# Mutations in a nanobody designed against a DUF2442 domain-containing protein

The target is a DUF2442 domain-containing protein from Bacillota, possibly a single domain of it.

Target sequence: MTLFQKVNLIKQVKSVTPLDDYELLLEFNTGEKRIFDVKPLLDKPVFQPLRNKELFKKVHIVFDYTIAWNDDIDMCPDNLYLQSVPVNC

Starting nanobody (VHH), numbered sequentially along the chain: QVQLVESGGGLVQTGDSLRLSCAASGRTFSTHNMGWFRQAPGKERELVAAIYRSLDLTYYADFAKGRFTISRDNAKNMLYLRMSSLKPEDTAVYYCAAKGKGGGFFPNSPYDYWGQGTQVTVSS

A model of the two together, with the target as the first chain:
């Protein structure tokens, strides 16, 4: 099993919706819906541009498993899952 | 300014159901994320359930899942907590709360507006 195949066995993000206050609604390959808070990351240099709400709203799925805002700003799916909380729709 | 007033508390028996209500001022439900909290004597206040201001999104603490339902009626400006299969450990003062305008949904972030609370007592 390759490294990319092992990543596919982990929680994969299938949809992302930007919400209020730099929060994201995520749906994972398991059908789980979770809320992730980006605010703690905004003090890190790589994520600081996301304070611009126009850029923050451009979040989208990349590589069929995670999220990015542009070519320079993306996230690890493990952090998205481990640092999020479950919600119901 | 947001004003919140809870009602519907009381003394009930183990296994009973009870519906709490929260009346909110103005257009609070269209602009503020809201939730229910509870505080038992000698314990810290804890989130029970939360509801998103404009989407059909809810969050429940583990102890509430499957037994409690948060809901709202936008026409009446009312927030509800239906509690079923009540246990003595659910005995607490229950508070309606709202985030400040623009405040997020994440359950651990602070709530800015609070009602005065309504007592729920569940006897054996």
């Amino acid at each position: 099993m390759t490294l990319f195949q092992k990543v596919n066995l982990i929680k994969q993000v299938k949809s992302v919706t930007p919400l209020d206050d730099y929060e994201l609604l995520l749906e994972f390959n398991t059908g789980e819906k979770r809320i992730f808070d980006v605010k703690p990351l905004l003090d890190k240099p790589v994520f600081q541009p996301l304070r611009n709400k126009e850029l923050f709203k451009k979040v989208h799925i990349v590589f069929d498993y995670t999220i990015a805002w542009n070519d320079d700003i993306d996230m690890c799916p493990d952090n998205l899952y481990l640092q999020s909380v479950p919600v119901n729709c | 300014q947001v004003q919140l007033v809870e009602s519907g508390g009381g003394l009930v028996q183990t296994g009973d159901s009870l519906r709490l209500s929260c009346a909110a001022s103005g257009r609070t439900f269209s602009t503020h994320n809201m939730g229910w909290f509870r505080q038992a004597p000698g314990k810290e206040r804890e989130l029970v359930a939360a509801i998103y201001r404009s989407l059909d999104l809810t969050y429940y603490a583990d102890f509430a899942k499957g037994r409690f339902t948060i809901s709202r009626d936008n026409a009446k400006n009312m927030l509800y907590l239906r509690m079923s299969s009540l246990k003595p450990e659910d005995t607490a003062v229950y508070y309606c709360a709202a985030k400040g305008k623009g405040g997020g949904f994440f359950p651990n972030s602070p709530y800015d507006y609070w009602g005065q609370g309504t007592q729920v007592t569940v006897s054996s």

Every structure and every effect on binding reported here comes from computation, not experiment.

Mutant 1. In simulations of the complex, L57I/Y59M/F105L is predicted to bind more favorably than the starting nanobody. In CDR2, residue 57 trades target L25 for V87 and C89, and M59 adds target V87 to the tyrosine's contact with V85. In CDR3, L105 keeps the backbone hydrogen bond to target E23 but gives up packing on I35 and V87. Elsewhere, binder N108 gains a hydrogen bond to target D37, and binder P107 leaves V85. Aliphatic side chains may suit this nonpolar patch, though no single mutation can be credited. All three are kept, making this the parent, the best design so far.

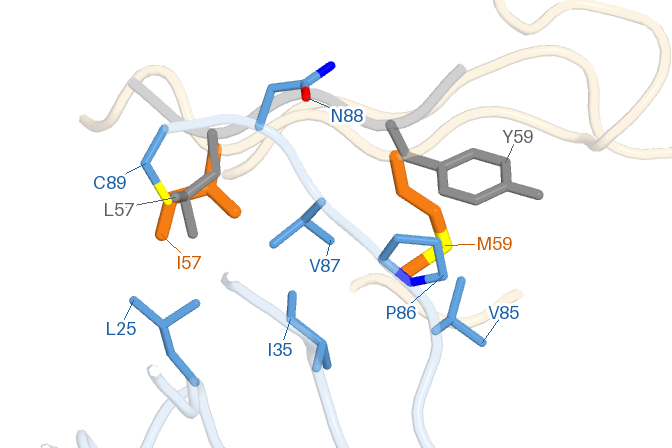
L57I and Y59M near target L25, V85, V87 and C89, with old side chains gray, new ones orange and target residues blue. Each close-up shows one of several predicted models, with close polar atoms joined by dashes; the text counts only contacts that most of the models share.

Mutant 2. N33M, in CDR1, is likely to be highly detrimental to binding relative to the parent. N33 only grazes target D20, and the mutant cannot be placed on the target with confidence. A longer, nonpolar side chain may fit poorly beside this aspartate.

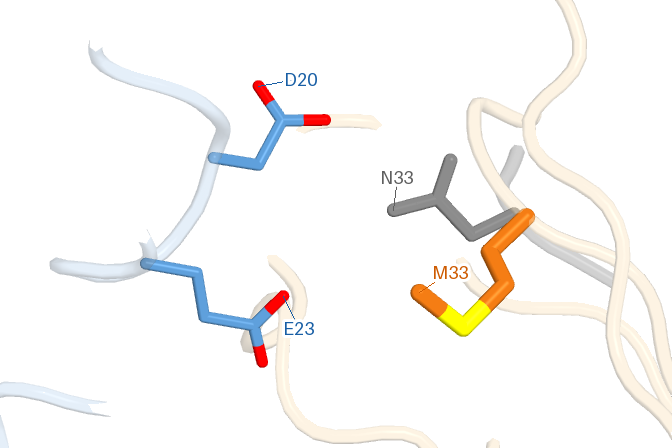
N33M overlaid on the parent's pose, with target D20 and E23.

Mutant 3. If G102S is introduced into CDR3, binding is predicted to weaken sharply. Glycine and serine both lie at the fringe of target D20 and D21, so the contacts do not explain the loss. The loop may need a backbone conformation that glycine adopts more easily.

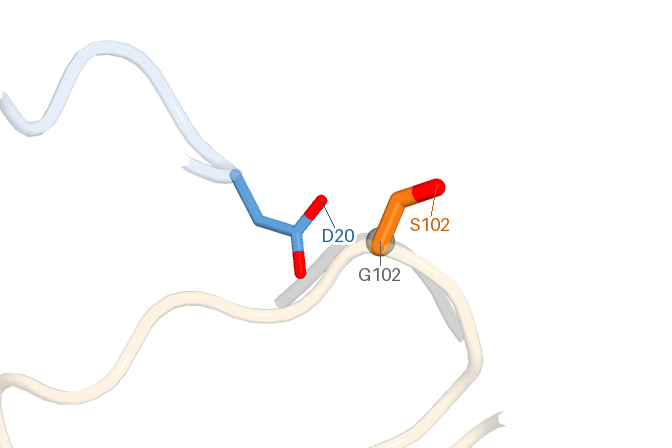
G102S beside target D20.

Mutant 4. The modelled F106I mutant binds far less favorably than the parent. F106, in CDR3, hydrogen-bonds through its backbone to target E23 and packs against E23, I35, D37 and V85. Isoleucine yields no reliable complex, perhaps because its shorter, β-branched side chain cannot span that surface.

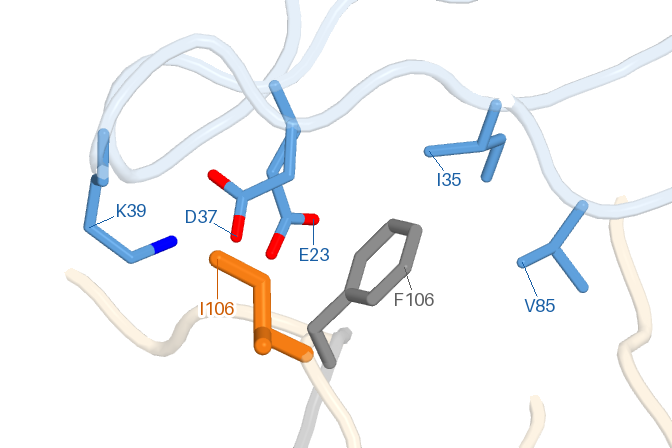
F106I overlaid on the parent's pose, with target E23, I35, D37 and V85.

Mutant 5. Y52S/I57L/G103A is expected to be very harmful to binding, and its placement on the target is uncertain. In the parent, CDR2 residue Y52 rests on target L19 and D20 and hydrogen-bonds to D20, including its backbone. I57 covers target V87 and C89, while G103 in CDR3 skirts D20 and D21. Losing the tyrosine is a plausible cause, but the three effects cannot be separated.

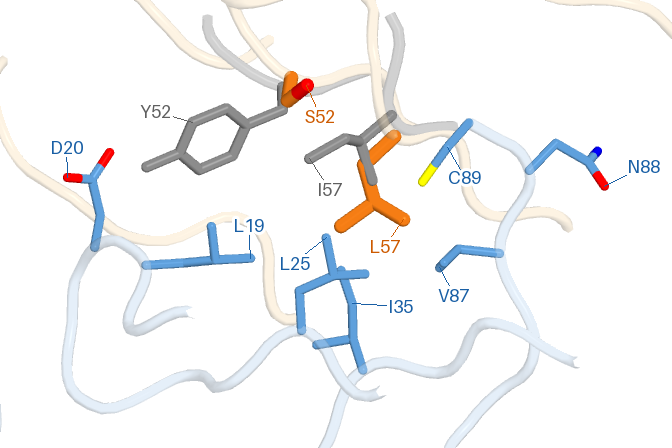
I57L and Y52S overlaid on the parent's pose, with target L19, D20, V87 and C89.

Mutant 6. With T58W in CDR2, predicted binding stays about the same. The backbone-to-backbone hydrogen bond to target N88 persists, and W58 adds packing and another backbone hydrogen bond there. Binder D56 and G102 gain hydrogen bonds to target N88 and D21, respectively, but I57 swaps target C89 for L25 and M59 loses V85. The gains and losses may cancel, and the parent keeps T58.

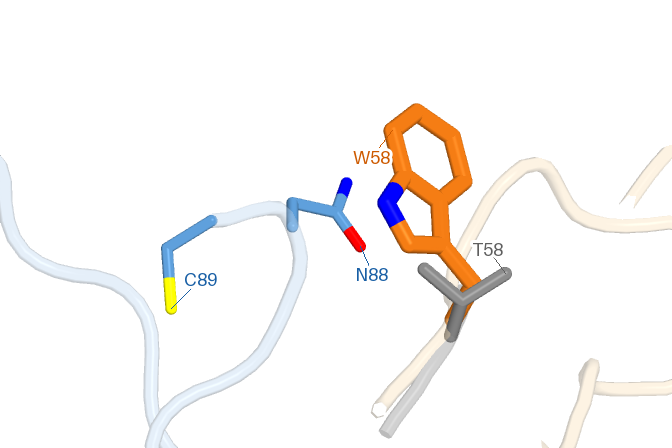
T58W beside target N88 and C89.

Mutant 7. In the modelled complex, G102H binds much less favorably than the parent and finds no dependable pose. The glycine makes only marginal contact with target D20 and D21. Since both serine and histidine fare badly, this position probably needs glycine's flexibility or small size.

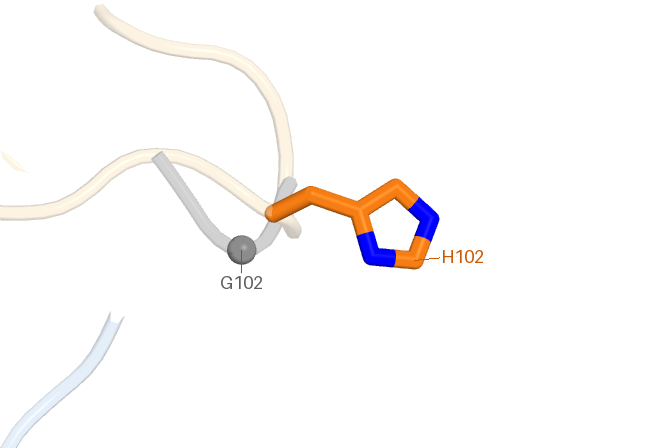
G102H overlaid on the parent's pose, with no target residue close enough to be drawn.

Mutant 8. R53N/I57V/S109D is likely to impair binding severely, and no convincing complex emerges. It removes the charge behind the salt bridge from CDR2 residue R53 to target D20, and shortens the side chain on target V87 and C89. It also puts an acid at CDR3 position 109, which borders target D21. A less favorable charge balance near these aspartates may contribute, although no mutation is isolated.

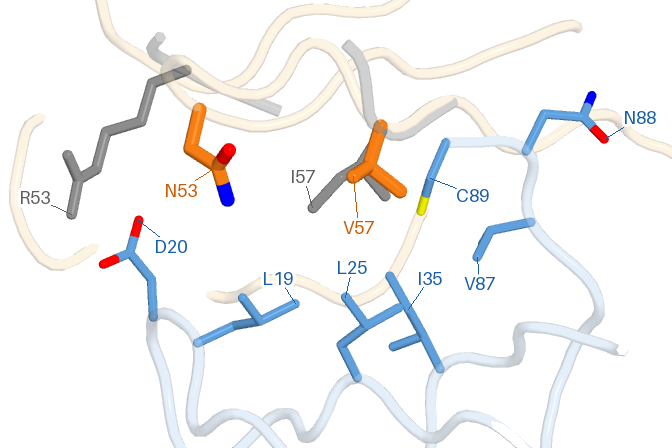
I57V and R53N overlaid on the parent's pose, with target L19, D20, V87 and C89.

Mutant 9. Introducing N33I/D56T/T58S is predicted to weaken binding greatly, leaving the pose unresolved. In the parent, N33 lies just within reach of target D20, D56 in CDR2 brushes N88 and C89, and T58 pairs its backbone with that of N88. These contacts offer little explanation. N33I is a candidate, given the outcome of N33M, but the other two may contribute.

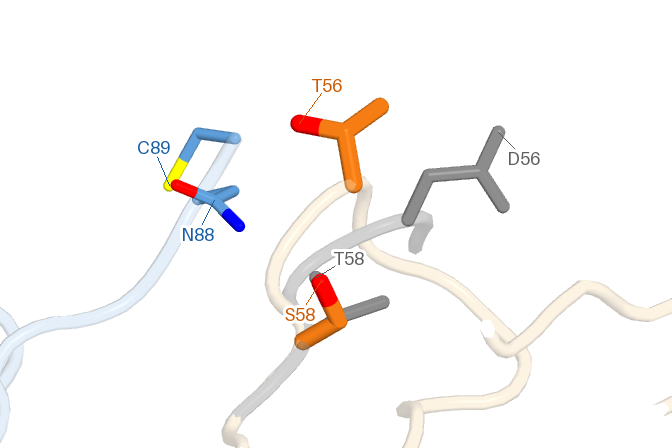
D56T and T58S overlaid on the parent's pose, with target N88 and C89.

Mutant 10. In the computed complex, the S109Y mutant binds more favorably than the parent. Serine scarcely reaches target D21, whereas tyrosine packs against D37 and K39 and hydrogen-bonds to D37, a bond that binder N108 loses. Binder I57, L105 and F106 also gain packing on target L19, I35 and F36, respectively. A large side chain with a polar tip seems to suit this charged patch. The mutant becomes the parent.

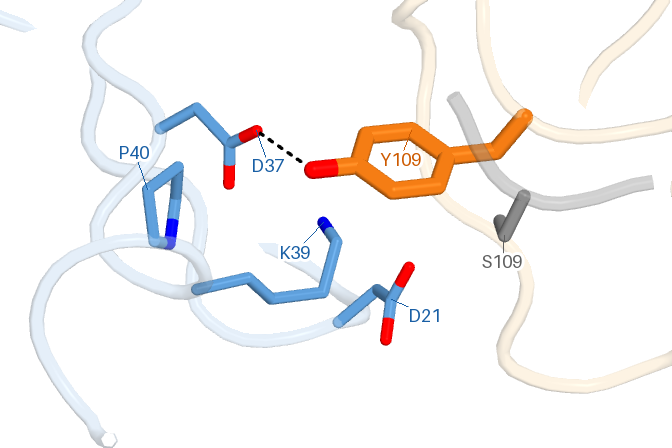
S109Y with target D21, D37, K39 and P40.

Mutant 11. I57L/M59Y/F106N is expected to be strongly detrimental relative to the new parent, with no trustworthy pose. The first two mutations restore starting residues where I57 and M59 cover target L19, V85, V87 and C89. The third puts a small amide where F106 packs on target E23, I35, F36, D37 and V85. That loss of nonpolar bulk is a likely factor, but the reversions may also matter.

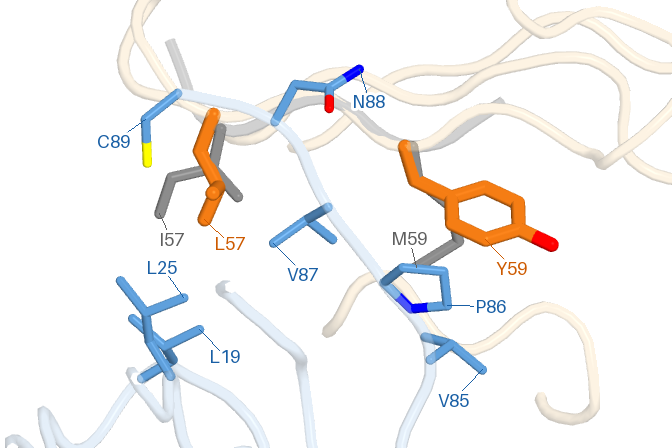
I57L and M59Y with target L19, V85, V87 and C89.

Mutant 12. If Y109I is introduced, computed binding weakens markedly. Isoleucine still packs against target K39 but loses both the packing and the hydrogen bond at D37. Nonpolar contact with K39 alone appears insufficient to replace the tyrosine.

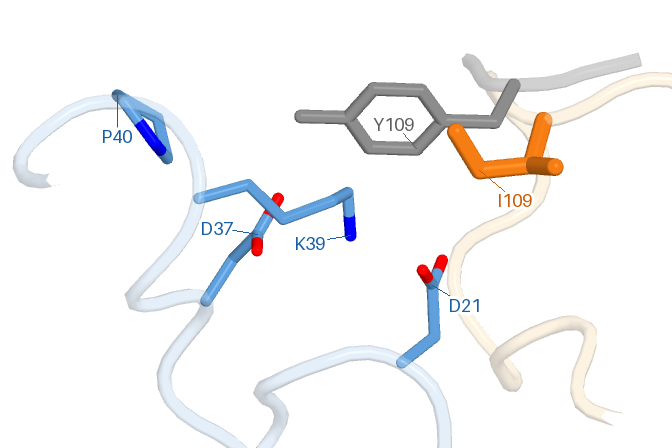
Y109I with target D21, D37, K39 and P40.

Mutant 13. In simulations, I57L/G103S/Y109G is predicted to bind far less favorably than the parent, and its binding mode is undetermined. It removes the side chain that engages target D37 and K39, reshapes the one on L19, V87 and C89, and replaces a loop glycine near D20 and D21. Losing Y109 probably contributes, though the shares are unknown.

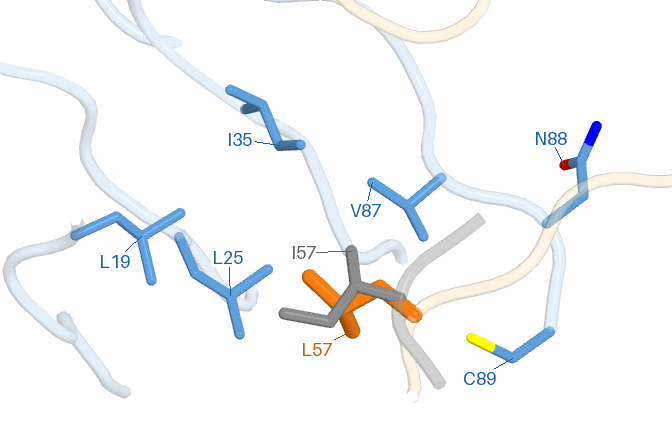
I57L with target L19, L25, V87 and C89.

Mutant 14. I57S is likely to be very damaging to binding, and the mutant settles into no credible pose. I57 sits against target L19, V87 and C89, all largely nonpolar. A small, polar serine presumably leaves this patch poorly covered.

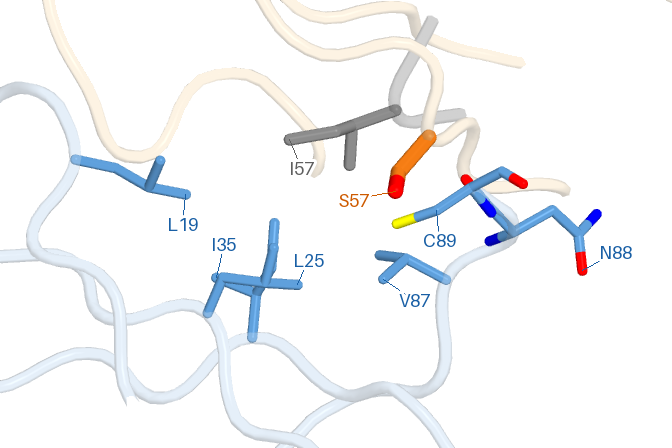
I57S overlaid on the parent's pose, with target L19, V87 and C89.

Mutant 15. With Y52F/R53L/Y109L, binding is predicted to fall steeply, and the complex cannot be modelled reliably. The mutations remove the Y52 hydroxyl and R53 charge at target D20, along with the Y109 hydroxyl at target D37. Each replacement is nonpolar, which suggests that these aspartates need polar partners without showing which matters most.

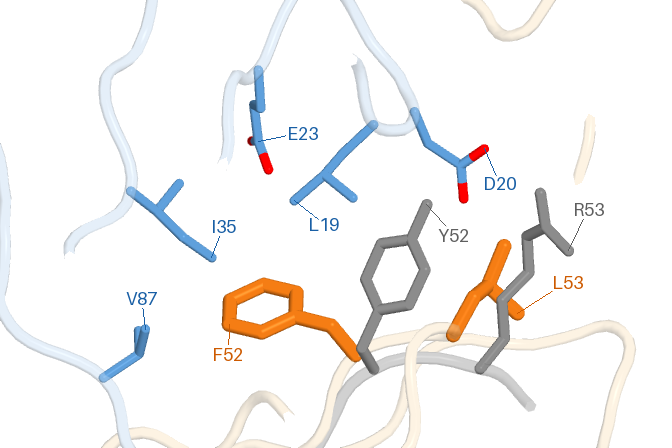
Y52F and R53L overlaid on the parent's pose, with target L19, D20 and E23.

Mutant 16. F106I, now in the parent carrying Y109, is predicted to bind less favorably than that parent. The computed loss is smaller than in mutant 4, and a pose is retained. I106 keeps the backbone hydrogen bond to target E23 and the packing on E23, I35 and D37, but loses F36 and V85. This is consistent with isoleucine having too little reach.

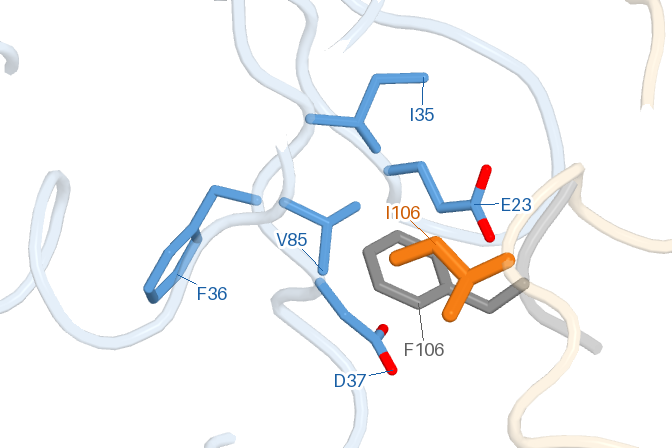
F106I with target E23, I35, F36, D37 and V85.

Mutant 17. R53N alone is expected to be highly unfavorable for binding, and gives no well-defined complex. The shorter, neutral asparagine cannot reproduce the salt bridge to target D20, which points to that ion pair as an anchor. This mutation could by itself account for the outcome of mutant 8.

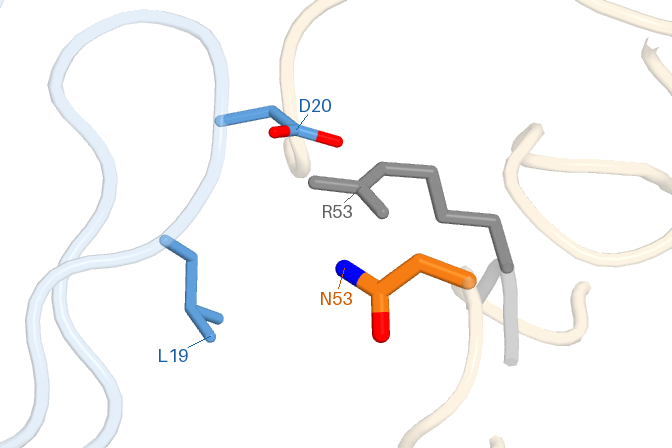
R53N overlaid on the parent's pose, with target L19 and D20.

Mutant 18. If Y109R is introduced, predicted binding is essentially unchanged. Arginine keeps the packing on target K39 and trades the D37 contacts for a salt bridge to D21, while binder N108 regains its hydrogen bond to D37. Binder I57, L105 and F106 lose target L19, I35 and F36, respectively. Position 109 thus seems to accept a long side chain able to bond with either aspartate. The parent keeps Y109.

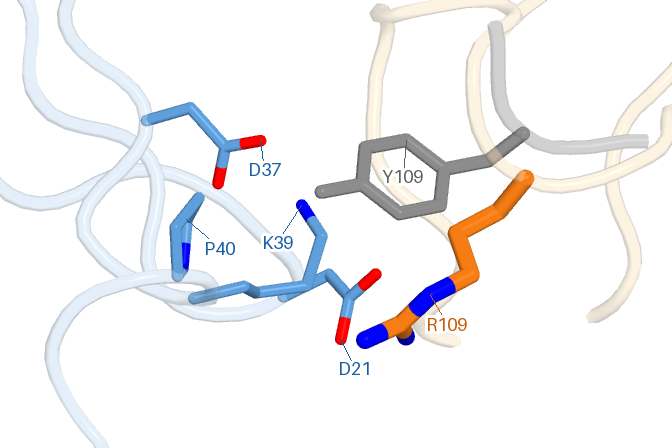
Y109R with target D21, D37, K39 and P40.

Mutant 19. The modelled F106M mutant binds more favorably than the parent and is retained. M106 preserves the backbone hydrogen bond to target E23 and the packing on E23, I35, D37 and V85, losing only F36. Unlike isoleucine, it still reaches V85. No new contact explains the gain, but a flexible, unbranched chain may fit the surface better than a rigid ring.

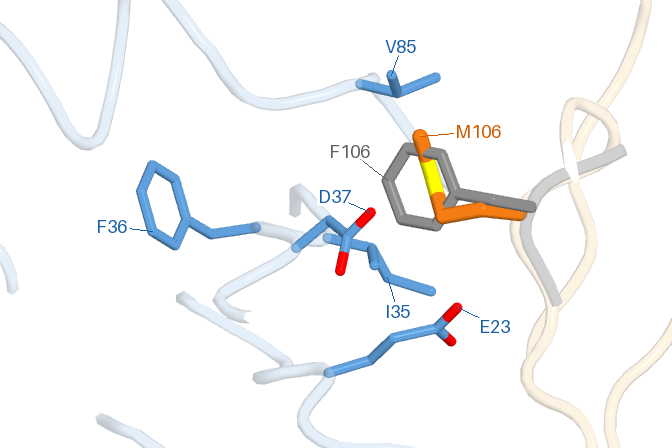
F106M with target E23, I35, F36, D37 and V85.

The best design overall is mutant 19, which carries L57I/Y59M/F105L/F106M/S109Y. It is predicted to bind far more favorably than the starting nanobody, with moderate confidence in the modelled interface.

Final sequence: QVQLVESGGGLVQTGDSLRLSCAASGRTFSTHNMGWFRQAPGKERELVAAIYRSLDITMYADFAKGRFTISRDNAKNMLYLRMSSLKPEDTAVYYCAAKGKGGGLMPNYPYDYWGQGTQVTVSS

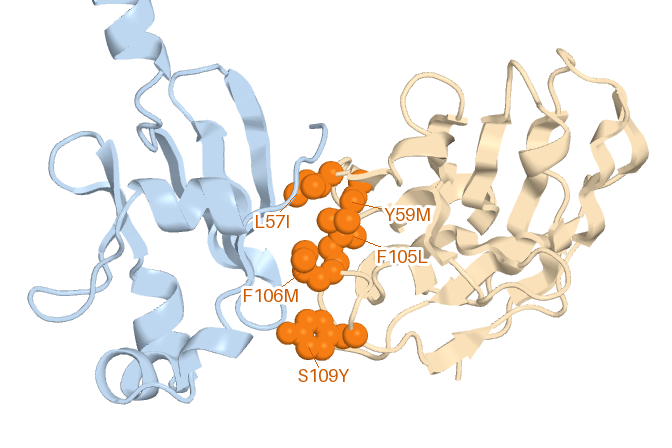
The final complex, with the target pale blue, the binder pale orange and the side chains that differ from the start as orange spheres.

For this target, the predictions favor a binder that combines polar partners for the aspartates with nonpolar cover on the neighboring strands and C-terminal loop. In CDR2, R53 supplies a positive charge for target D20, and Y52 adds packing and hydrogen bonds there, although Y52 is never varied alone. Hydrophobic I57 and M59 cover target L19, V85, V87 and C89. Position 58 bonds to target N88 through its backbone and accepts threonine or tryptophan.

In CDR3, the backbones of L105 and M106 bond to target E23. The predictions favor a long nonpolar side chain at 106 that spans target I35, D37 and V85, with methionine ahead of phenylalanine. At 109 they favor tyrosine or arginine, which pack on target K39 while bonding to D37 or D21, respectively.

The predictions disfavor losing the charge at 53, serine at 57, and isoleucine at 106 or 109. They also argue for leaving binder N33 and G102 alone, since both make little contact with the target yet tolerate none of the replacements tried.